The starting design is a nanobody modelled against a bacterial DUF2442 domain-containing protein, which it meets mainly through CDR3, with help from CDR1 and its N-terminus.

Target sequence: MIPRIKSVKPLEKYMLHVTFDDGRDCLYDVGEDIENIKGYEDLKIIHGLFEQVQLDESRTCVFWNDFIDLPSDAIYEYGKGKAESYE

Starting design: QVQLQESGGGLVQAGGSLRLSCAASGRPFRFYQMGWFRKAPGKEREFVAAIESSGGSTYYADSVKGRFAFSRDNAKNTVYLQMNSLKPEDTAVYYCVARYGSRSRITSESPYLYWGQGTQVTVSS

Modelled complex:
């Protein structure tokens, strides 16, 4: 079952704060993806792109453009602990 | 990074069958959408088939529907394109392609940034 994202918020240093319908709350390091996935370097190179992250209609991925999206199950599996500060 | 290696191309008579394989190495295969594009002489590169990263849903160009079957084996990091009822117009170099992500079916080539070297399929009349 693909976990559904409740909210996504861009943070500093290419981090995402992601919450899920099941109550999981995590920080995800997109900086590692920028280093390891072809095409993701644009998140660093193109001014303002990283902050424009959007949740898709099905809430099963986040995306920045037609080339760069990040599946919810990857975030769920590789995200780390709850955020210390809540918004 | 993902590296892609195609195999299974060759010469076959019209009406025959071939199975193409594409082995992927590197990052976790299950998060990649995979596809096949082909380039025939004198034609633009065209979409053939795609398979989603989750659920394994497949999509085909109209010209190959019912004749080609695309499948993936995540345990072996490999995808297969079964090509049946081959026609001379199927003659082309076939490229295995990949992109990271799970967004909707992608049939244009631009989002696929990982490309294999290509394998030649020749269908004689």

Residues are numbered sequentially along each chain, not by an antibody scheme. The target offers an acidic surface interrupted by nonpolar patches. Binder R27, R30 and R99 pair with target D33, E77 and D69 respectively, while binder Y100 rests among target I37, Y40, L70 and P71. Nothing here is measured in a lab: both the structures and the verdicts come from structure prediction. Every step applies mutations to the incumbent, the best binder design so far.

Step 1 makes R27Y and L113I. In CDR1, R27 forms a salt bridge with target D33 and lies against N36 and I37; in CDR3, L113 leans on target K38. The predicted interface after these mutations is far less stable. The variant has no reliable placement, so its contacts cannot be read. Losing a positive charge beside an acidic helix may matter, as may the branching of isoleucine close to the backbone.

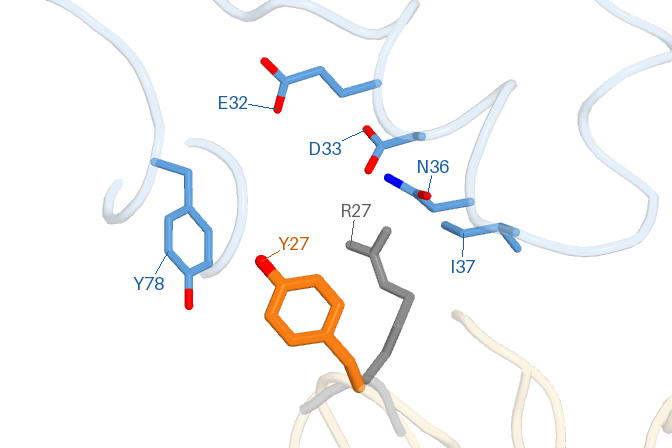
R27Y near target D33, N36 and I37, with the old side chain in gray, the new one in orange and target residues in blue. Only one of the repeated predictions is pictured each time, with dashes for its possible hydrogen bonds; the text goes by what most predictions agree on, which may be fewer bonds.

Step 2 makes G101F and S102R in CDR3. G101 grazes target D69 and P71, while S102 touches P71 and hydrogen-bonds to D69 through its backbone. Versus the incumbent, the pair is predicted to bind much worse. No dependable pose emerges. Two small neighbours grow large at once and may crowd the loop, though either could be responsible alone.

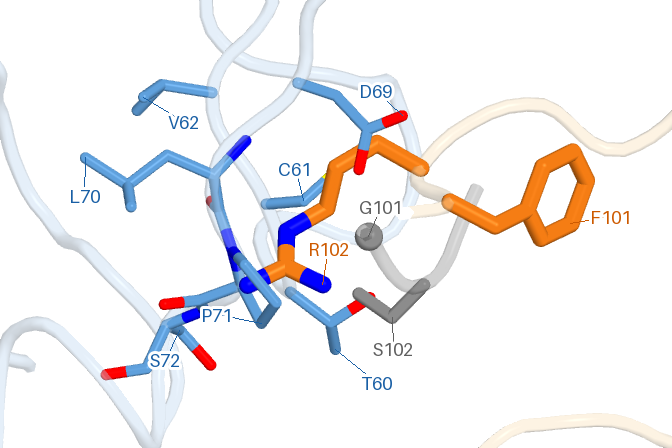
S102R and G101F, laid onto the earlier pose, near target T60, C61, D69 and P71.

Step 3 makes F31Y and R103Y. F31 in CDR1 sits against target D73, A74 and Y78, and R103 in CDR3 lies along target C61, F63 and D69. In the model, the mutations seem to hurt binding badly. The docking becomes uncertain. Tyrosine at 103 keeps bulk but gives up charge and flexibility near an aspartate, one possible cost.

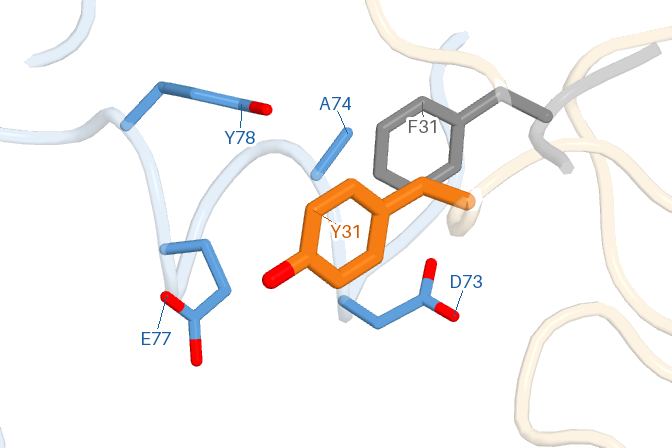
F31Y beside target D73, A74, E77 and Y78.

Step 4 makes R99Y, Y100E and Y114F, all in CDR3. R99 pairs with target D69 and hydrogen-bonds to the F67 backbone, Y100 covers the target's I37 and P71 patch, and Y114 touches target K38 and hydrogen-bonds to its backbone. By prediction, this variant should bind far less tightly than the incumbent. Its position is unresolved. Glutamate seems a poor fit for a nonpolar patch surrounded by acids.

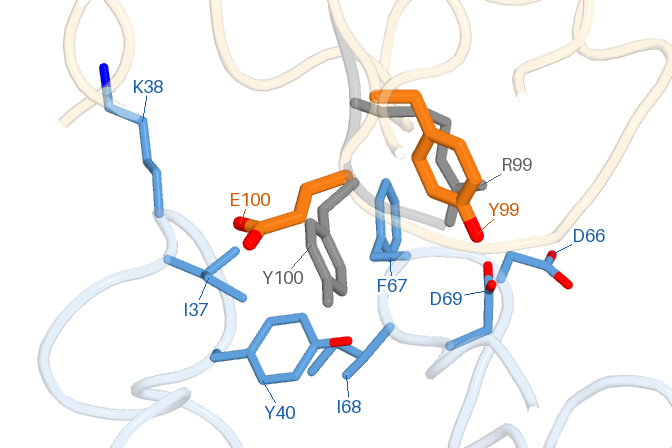
Y100E and R99Y, laid onto the earlier pose, near target I37, Y40, F67 and D69.

Step 5 makes Y100W, L113I and Y114W. Y100 contacts target I37, Y40, L70 and P71, while L113 and Y114 both meet target K38. Swapped into the incumbent, the set severely impairs modelled binding. The model cannot settle on a complex. Both aromatic positions stay aromatic, so the trouble may be shape, whether from the larger rings or the branched isoleucine.

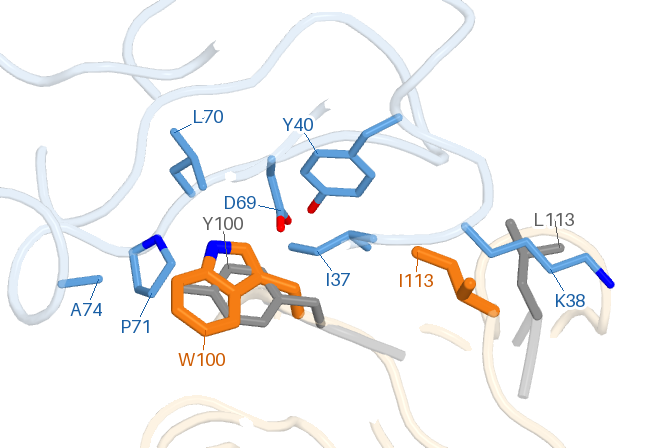
Y100W and L113I with target I37, K38, Y40 and P71.

Step 6 makes F31L, Y100V and R103K. F31 lies on the target helix at A74, Y100 by target I37 and Y40, and R103 on the target strands at C61 and F63. Together they likely make a much looser binder than the incumbent, as computed. No trustworthy contacts remain to inspect. Each substitution shrinks a side chain, suggesting that hydrophobicity and charge are not enough without matching surface area.

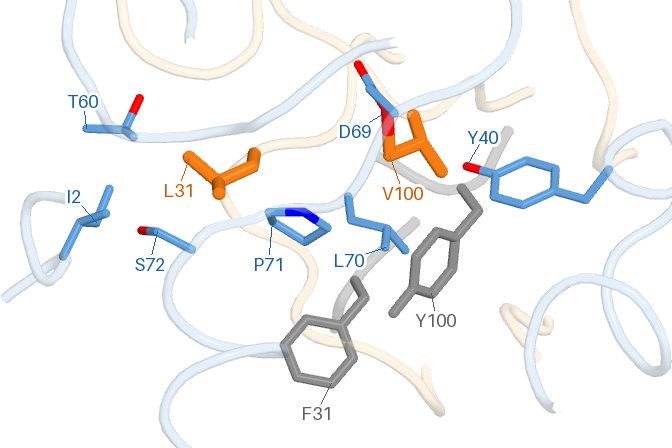
Y100V and F31L near target Y40, D69, L70 and P71.

Step 7 makes R30Y, R99K and Y100F. R30 forms a salt bridge with target E77, R99 forms one with target D69, and Y100 occupies the nonpolar patch. The modelled interface is plausibly far less stable. The pose is again doubtful. Removing the charge at 30 is the sharpest chemical change, but the subtler swaps, including the lost tyrosine hydroxyl, cannot be cleared.

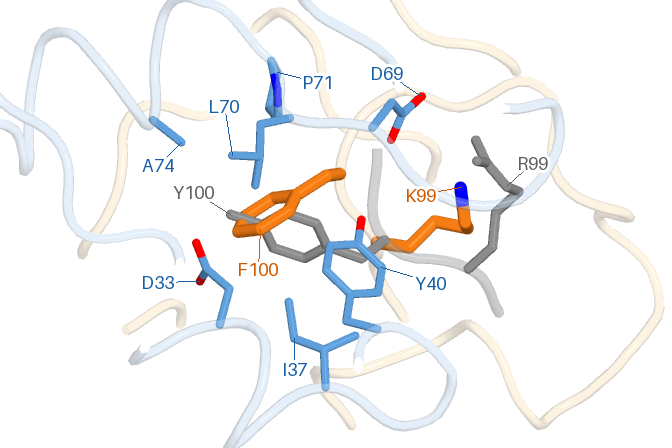
Y100F and R99K near target I37, Y40, D69 and P71.

Step 8 makes R27L, G101Y and L113Y. R27 pairs with target D33, G101 skims target D69 and P71, and L113 rests on target K38. Against the incumbent, predicted binding is much worse. The nanobody finds no convincing seat. This repeats two features of earlier losses, an uncharged residue at 27 and a ring at 101, and either may be costly.

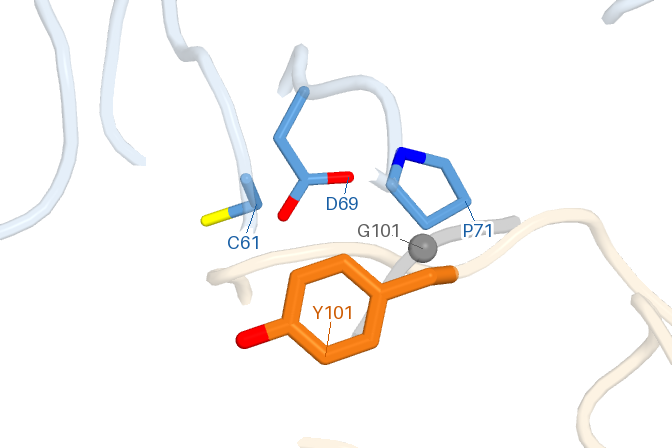
G101Y beside target C61, D69 and P71.

Step 9 makes F31A and S102N. F31 covers target D73, A74 and Y78, and S102 holds target D69 through a backbone hydrogen bond. The pair seems very damaging to predicted binding. The resulting arrangement is unreliable. Alanine would leave much of that helix face uncovered, although asparagine could also disturb CDR3.

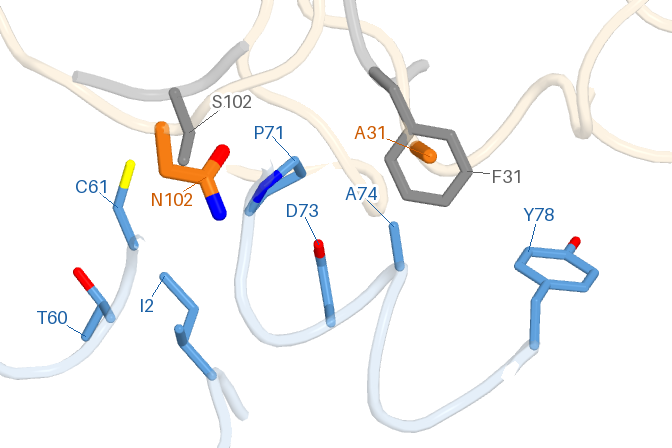
F31A and S102N with target C61, P71, D73, A74 and Y78.

Step 10 makes R30G, F31H and G101S. R30 pairs with target E77, F31 sits on the same helix, and G101 lightly meets target D69 and P71. The variant is expected to bind less tightly than the incumbent, a clear but milder loss than the preceding ones. Its pose is still uncertain. The deleted salt bridge is a plausible cause, as is replacing a glycine that may let CDR3 bend.

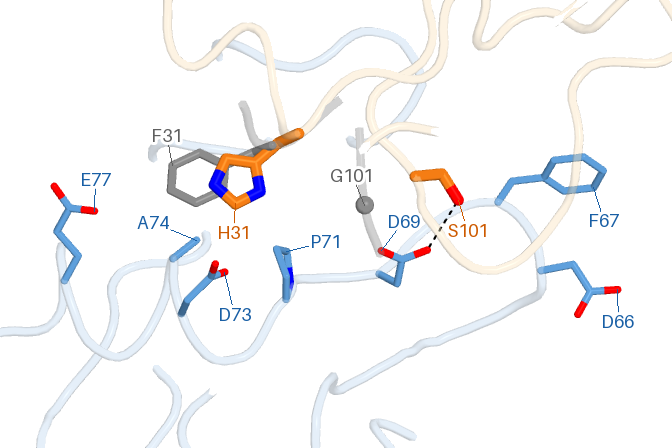
F31H and G101S near target D69, P71, D73 and A74.

Step 11 makes P28S, P111A and Y114N. P28 in CDR1 brushes target Y78, P111 rests on target F67, and Y114 touches target K38 and hydrogen-bonds to its backbone. Introduced into the incumbent, the set boosts predicted binding, and all three mutations carry forward. S28 and A111 make no persistent contact, and N114 only grazes K38. Elsewhere, binder R103 gains a salt bridge with target D56, R99 gains a hydrogen bond to the target D66 backbone, and R27 leaves target I37. The mutated residues themselves do not explain the gain; replacing two prolines and a bulky ring may let the loops settle differently.

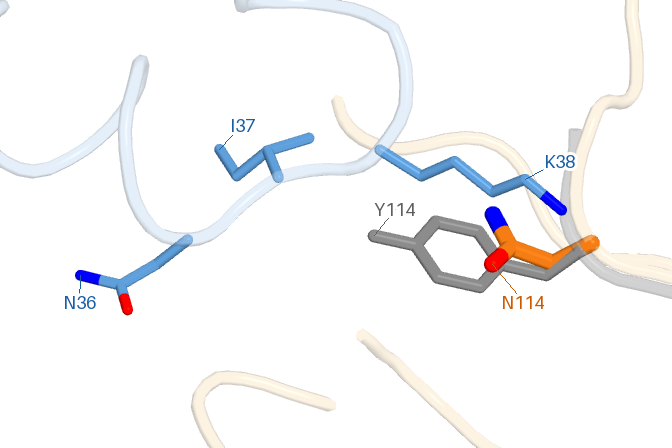
Y114N beside target N36, I37 and K38.

Step 12 makes S102G and N114P. S102 keeps its backbone hydrogen bond to target D69, and N114 is in slight contact with target K38. The model suggests a far looser binder than the new incumbent. It yields no firm pose. Glycine may slacken the loop at D69, while proline restricts the backbone and removes an amide hydrogen near the base of CDR3.

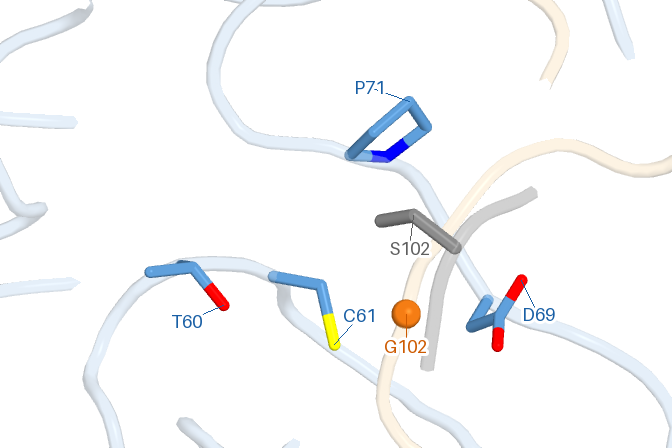
S102G near target T60, C61, D69 and P71.

Step 13 makes R30W and Y100V. R30 still pairs with target E77, and Y100 still lies among target I37, Y40, L70 and P71. The computed interface after these mutations is much less stable. The partners have no well-defined arrangement. A salt bridge and a broad ring disappear together, and both positions have featured in earlier losses.

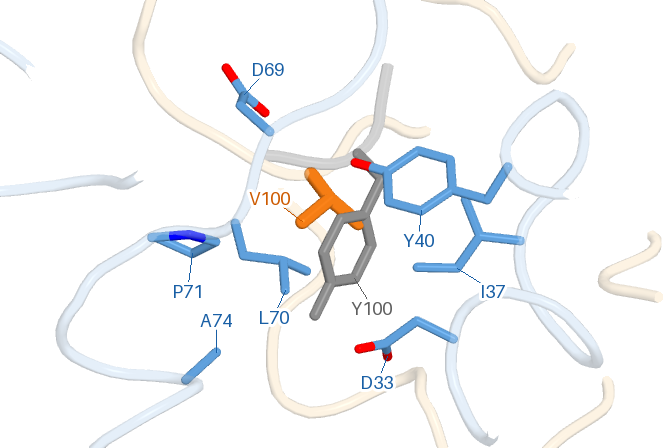
Y100V with target I37, Y40, L70 and P71.

Step 14 makes S102R and S110N in CDR3. S102 bonds to target D69 through its backbone, and S110 just reaches target F67. Versus the incumbent, the pair is predicted to bind better, and both are kept. R102 preserves the D69 bond and stretches across target I2, T60, C61 and P71, while N110 remains marginal at F67. The arginine's added surface is the likelier source of the gain, though it is not tested alone. Its different fate in step 2 may reflect G101F there, or the mutations adopted since.

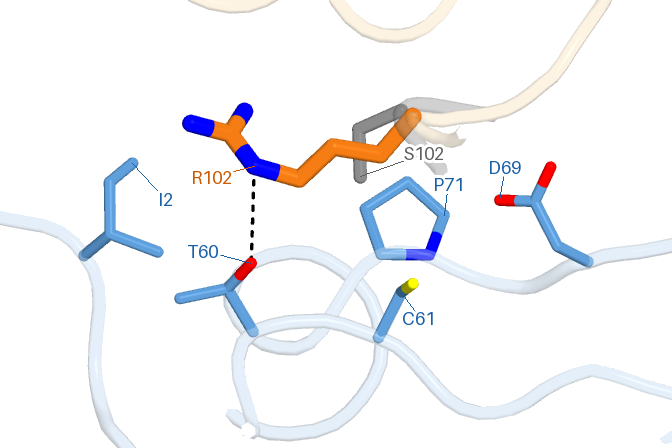
S102R among target I2, T60, C61, D69 and P71.

Step 15 makes F31H and E52L. F31 now contacts target P71 as well as D73, A74 and Y78, whereas E52 in CDR2 has no lasting contact with the target. The mutations seem to hurt modelled binding greatly. The complex cannot be placed with confidence. Histidine offers less nonpolar surface, and leucine at 52 could unsettle neighbouring loops, but the contacts do not decide between them.

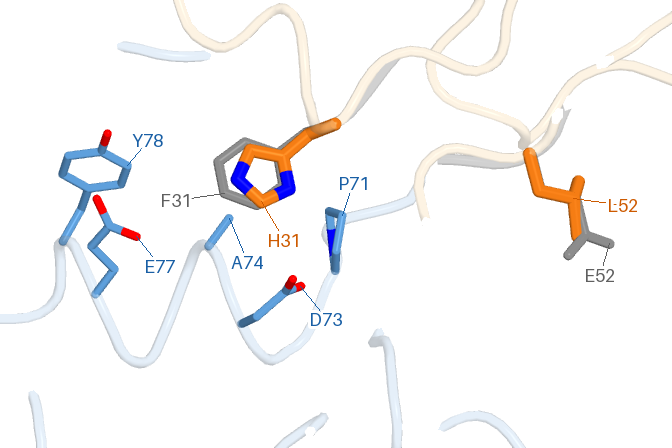
F31H and E52L, laid onto the earlier pose, with target P71, D73, A74 and Y78.

Step 16 makes Y32N, R99H and R102G. Y32 in CDR1 brushes target N36 and I37. R99 engages target D66, F67 and D69, and R102 spans target I2, T60, C61 and P71. This variant should, by prediction, bind far less tightly than the incumbent. No credible pose results. Glycine discards all the side-chain contact of R102, a likely contributor.

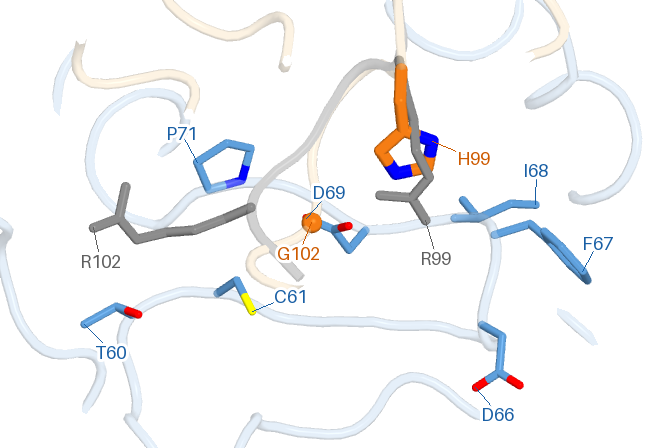
R102G and R99H, laid onto the earlier pose, near target C61, D66, F67, D69 and P71.

Step 17 makes F31R, Y100F and R102G. All three old residues touch target P71, with F31 extending to target A74 and Y78, Y100 to I37 and Y40, and R102 to T60 and C61. Placed in the incumbent, the changes sharply impair computed binding. The docking is indeterminate. Altering so much of the cover around P71 may undo the centre of the interface.

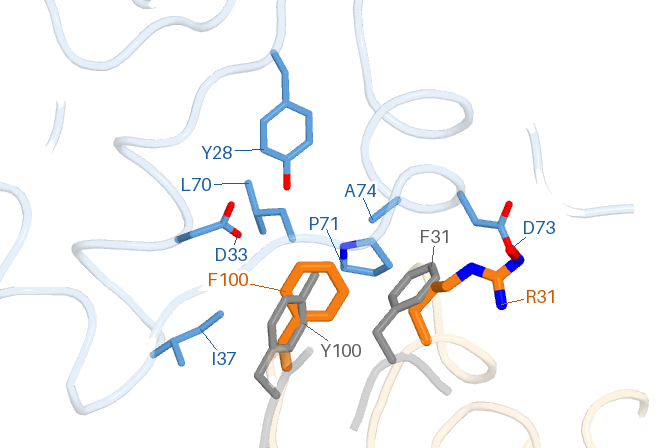
Y100F and F31R near target I37, P71, D73 and A74.

Step 18 makes F31H, R99Q and A111P. F31 touches target P71, D73, A74 and Y78. R99 pairs with target D69, lies against F67 and bonds to the D66 backbone, while A111 has no regular partner. The set likely makes a tighter binder in the model, and it becomes the incumbent. H31 retains P71, D73 and A74, Q99 makes no steady contact, and the restored P111 returns to F67. Binder N110 also settles against target F67, and Y112 against target K38 and G39. Binder S54 loses a hydrogen bond to target D73, and L113 no longer packs against K38.

Better seating of the later part of CDR3 may outweigh the lost salt bridge. Histidine at 31 and a neutral residue at 99 are evidently acceptable in this combination, so earlier losses involving those positions may owe more to the accompanying mutations or to the particular replacement.

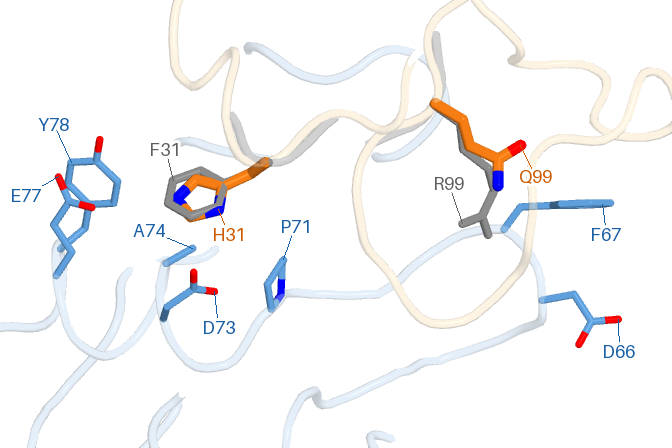
F31H and R99Q with target D66, F67, P71, D73 and A74.

Step 19 makes R27G, Y100D and Y112F. R27 now pairs with target E32, and Y100 rests on target I37, Y40 and P71. Y112 lies against target K38 and G39 and hydrogen-bonds to D42. The predicted interface is far less stable. There is no dependable pose. The variant loses a salt bridge and a hydroxyl and puts an acid on the nonpolar patch, any of which could contribute.

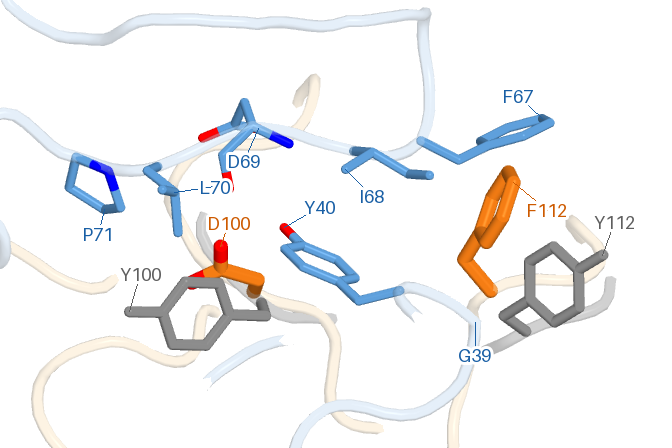
Y100D and Y112F, laid onto the earlier pose, near target G39, Y40, D69 and P71.

The best design overall is the one from step 18, carrying P28S, F31H, R99Q, S102R, S110N and Y114N. It is predicted to bind far better than the start, and its interface is modelled with confidence.

Final design: QVQLQESGGGLVQAGGSLRLSCAASGRSFRHYQMGWFRKAPGKEREFVAAIESSGGSTYYADSVKGRFAFSRDNAKNTVYLQMNSLKPEDTAVYYCVAQYGRRSRITSENPYLNWGQGTQVTVSS

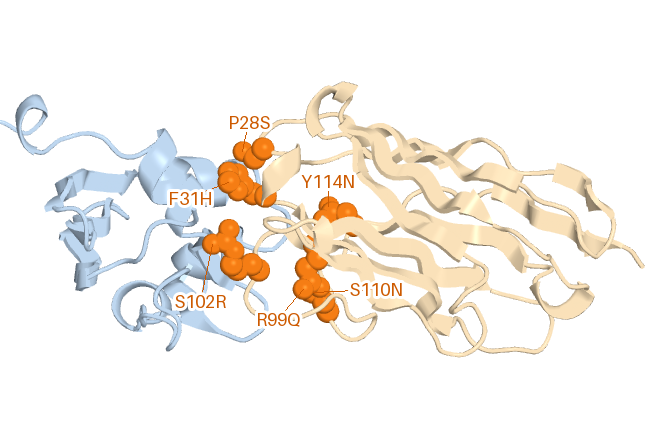
The final complex, with the target in pale blue, the binder in pale orange and side chains that differ from the start as orange spheres.

For this target, the predictions favor long, positively charged side chains around an aromatic centre. Binder R27 pairs with target E32, R30 with D73 and E77, R102 with D73, and R103 with D56 and D66. R102 also covers target I2, C61 and P71, R103 covers C61 and F63, and both use their backbones to hydrogen-bond to D69. Charge is not needed everywhere, since glutamine serves at 99.

At the centre, the predictions favor tyrosine at binder position 100, against target I37, Y40 and P71, with glycine beside it at 101 and a compact ring, histidine or phenylalanine, at 31. Further along CDR3, N110 and P111 cover target F67, and Y112 offers a ring to target K38 and G39 and a hydroxyl to D42. Binder Q1, L113 and N114 complete the edge at target N36 and K38.

The predictions argue against replacing Y100, especially with an acid, adding bulk at 101, cutting 102 back to glycine, or removing the arginines at 27, 30 and 103. Because every step combines mutations, these are recurring patterns rather than isolated effects, and a substitution that fares poorly in one combination can belong to a better design in another.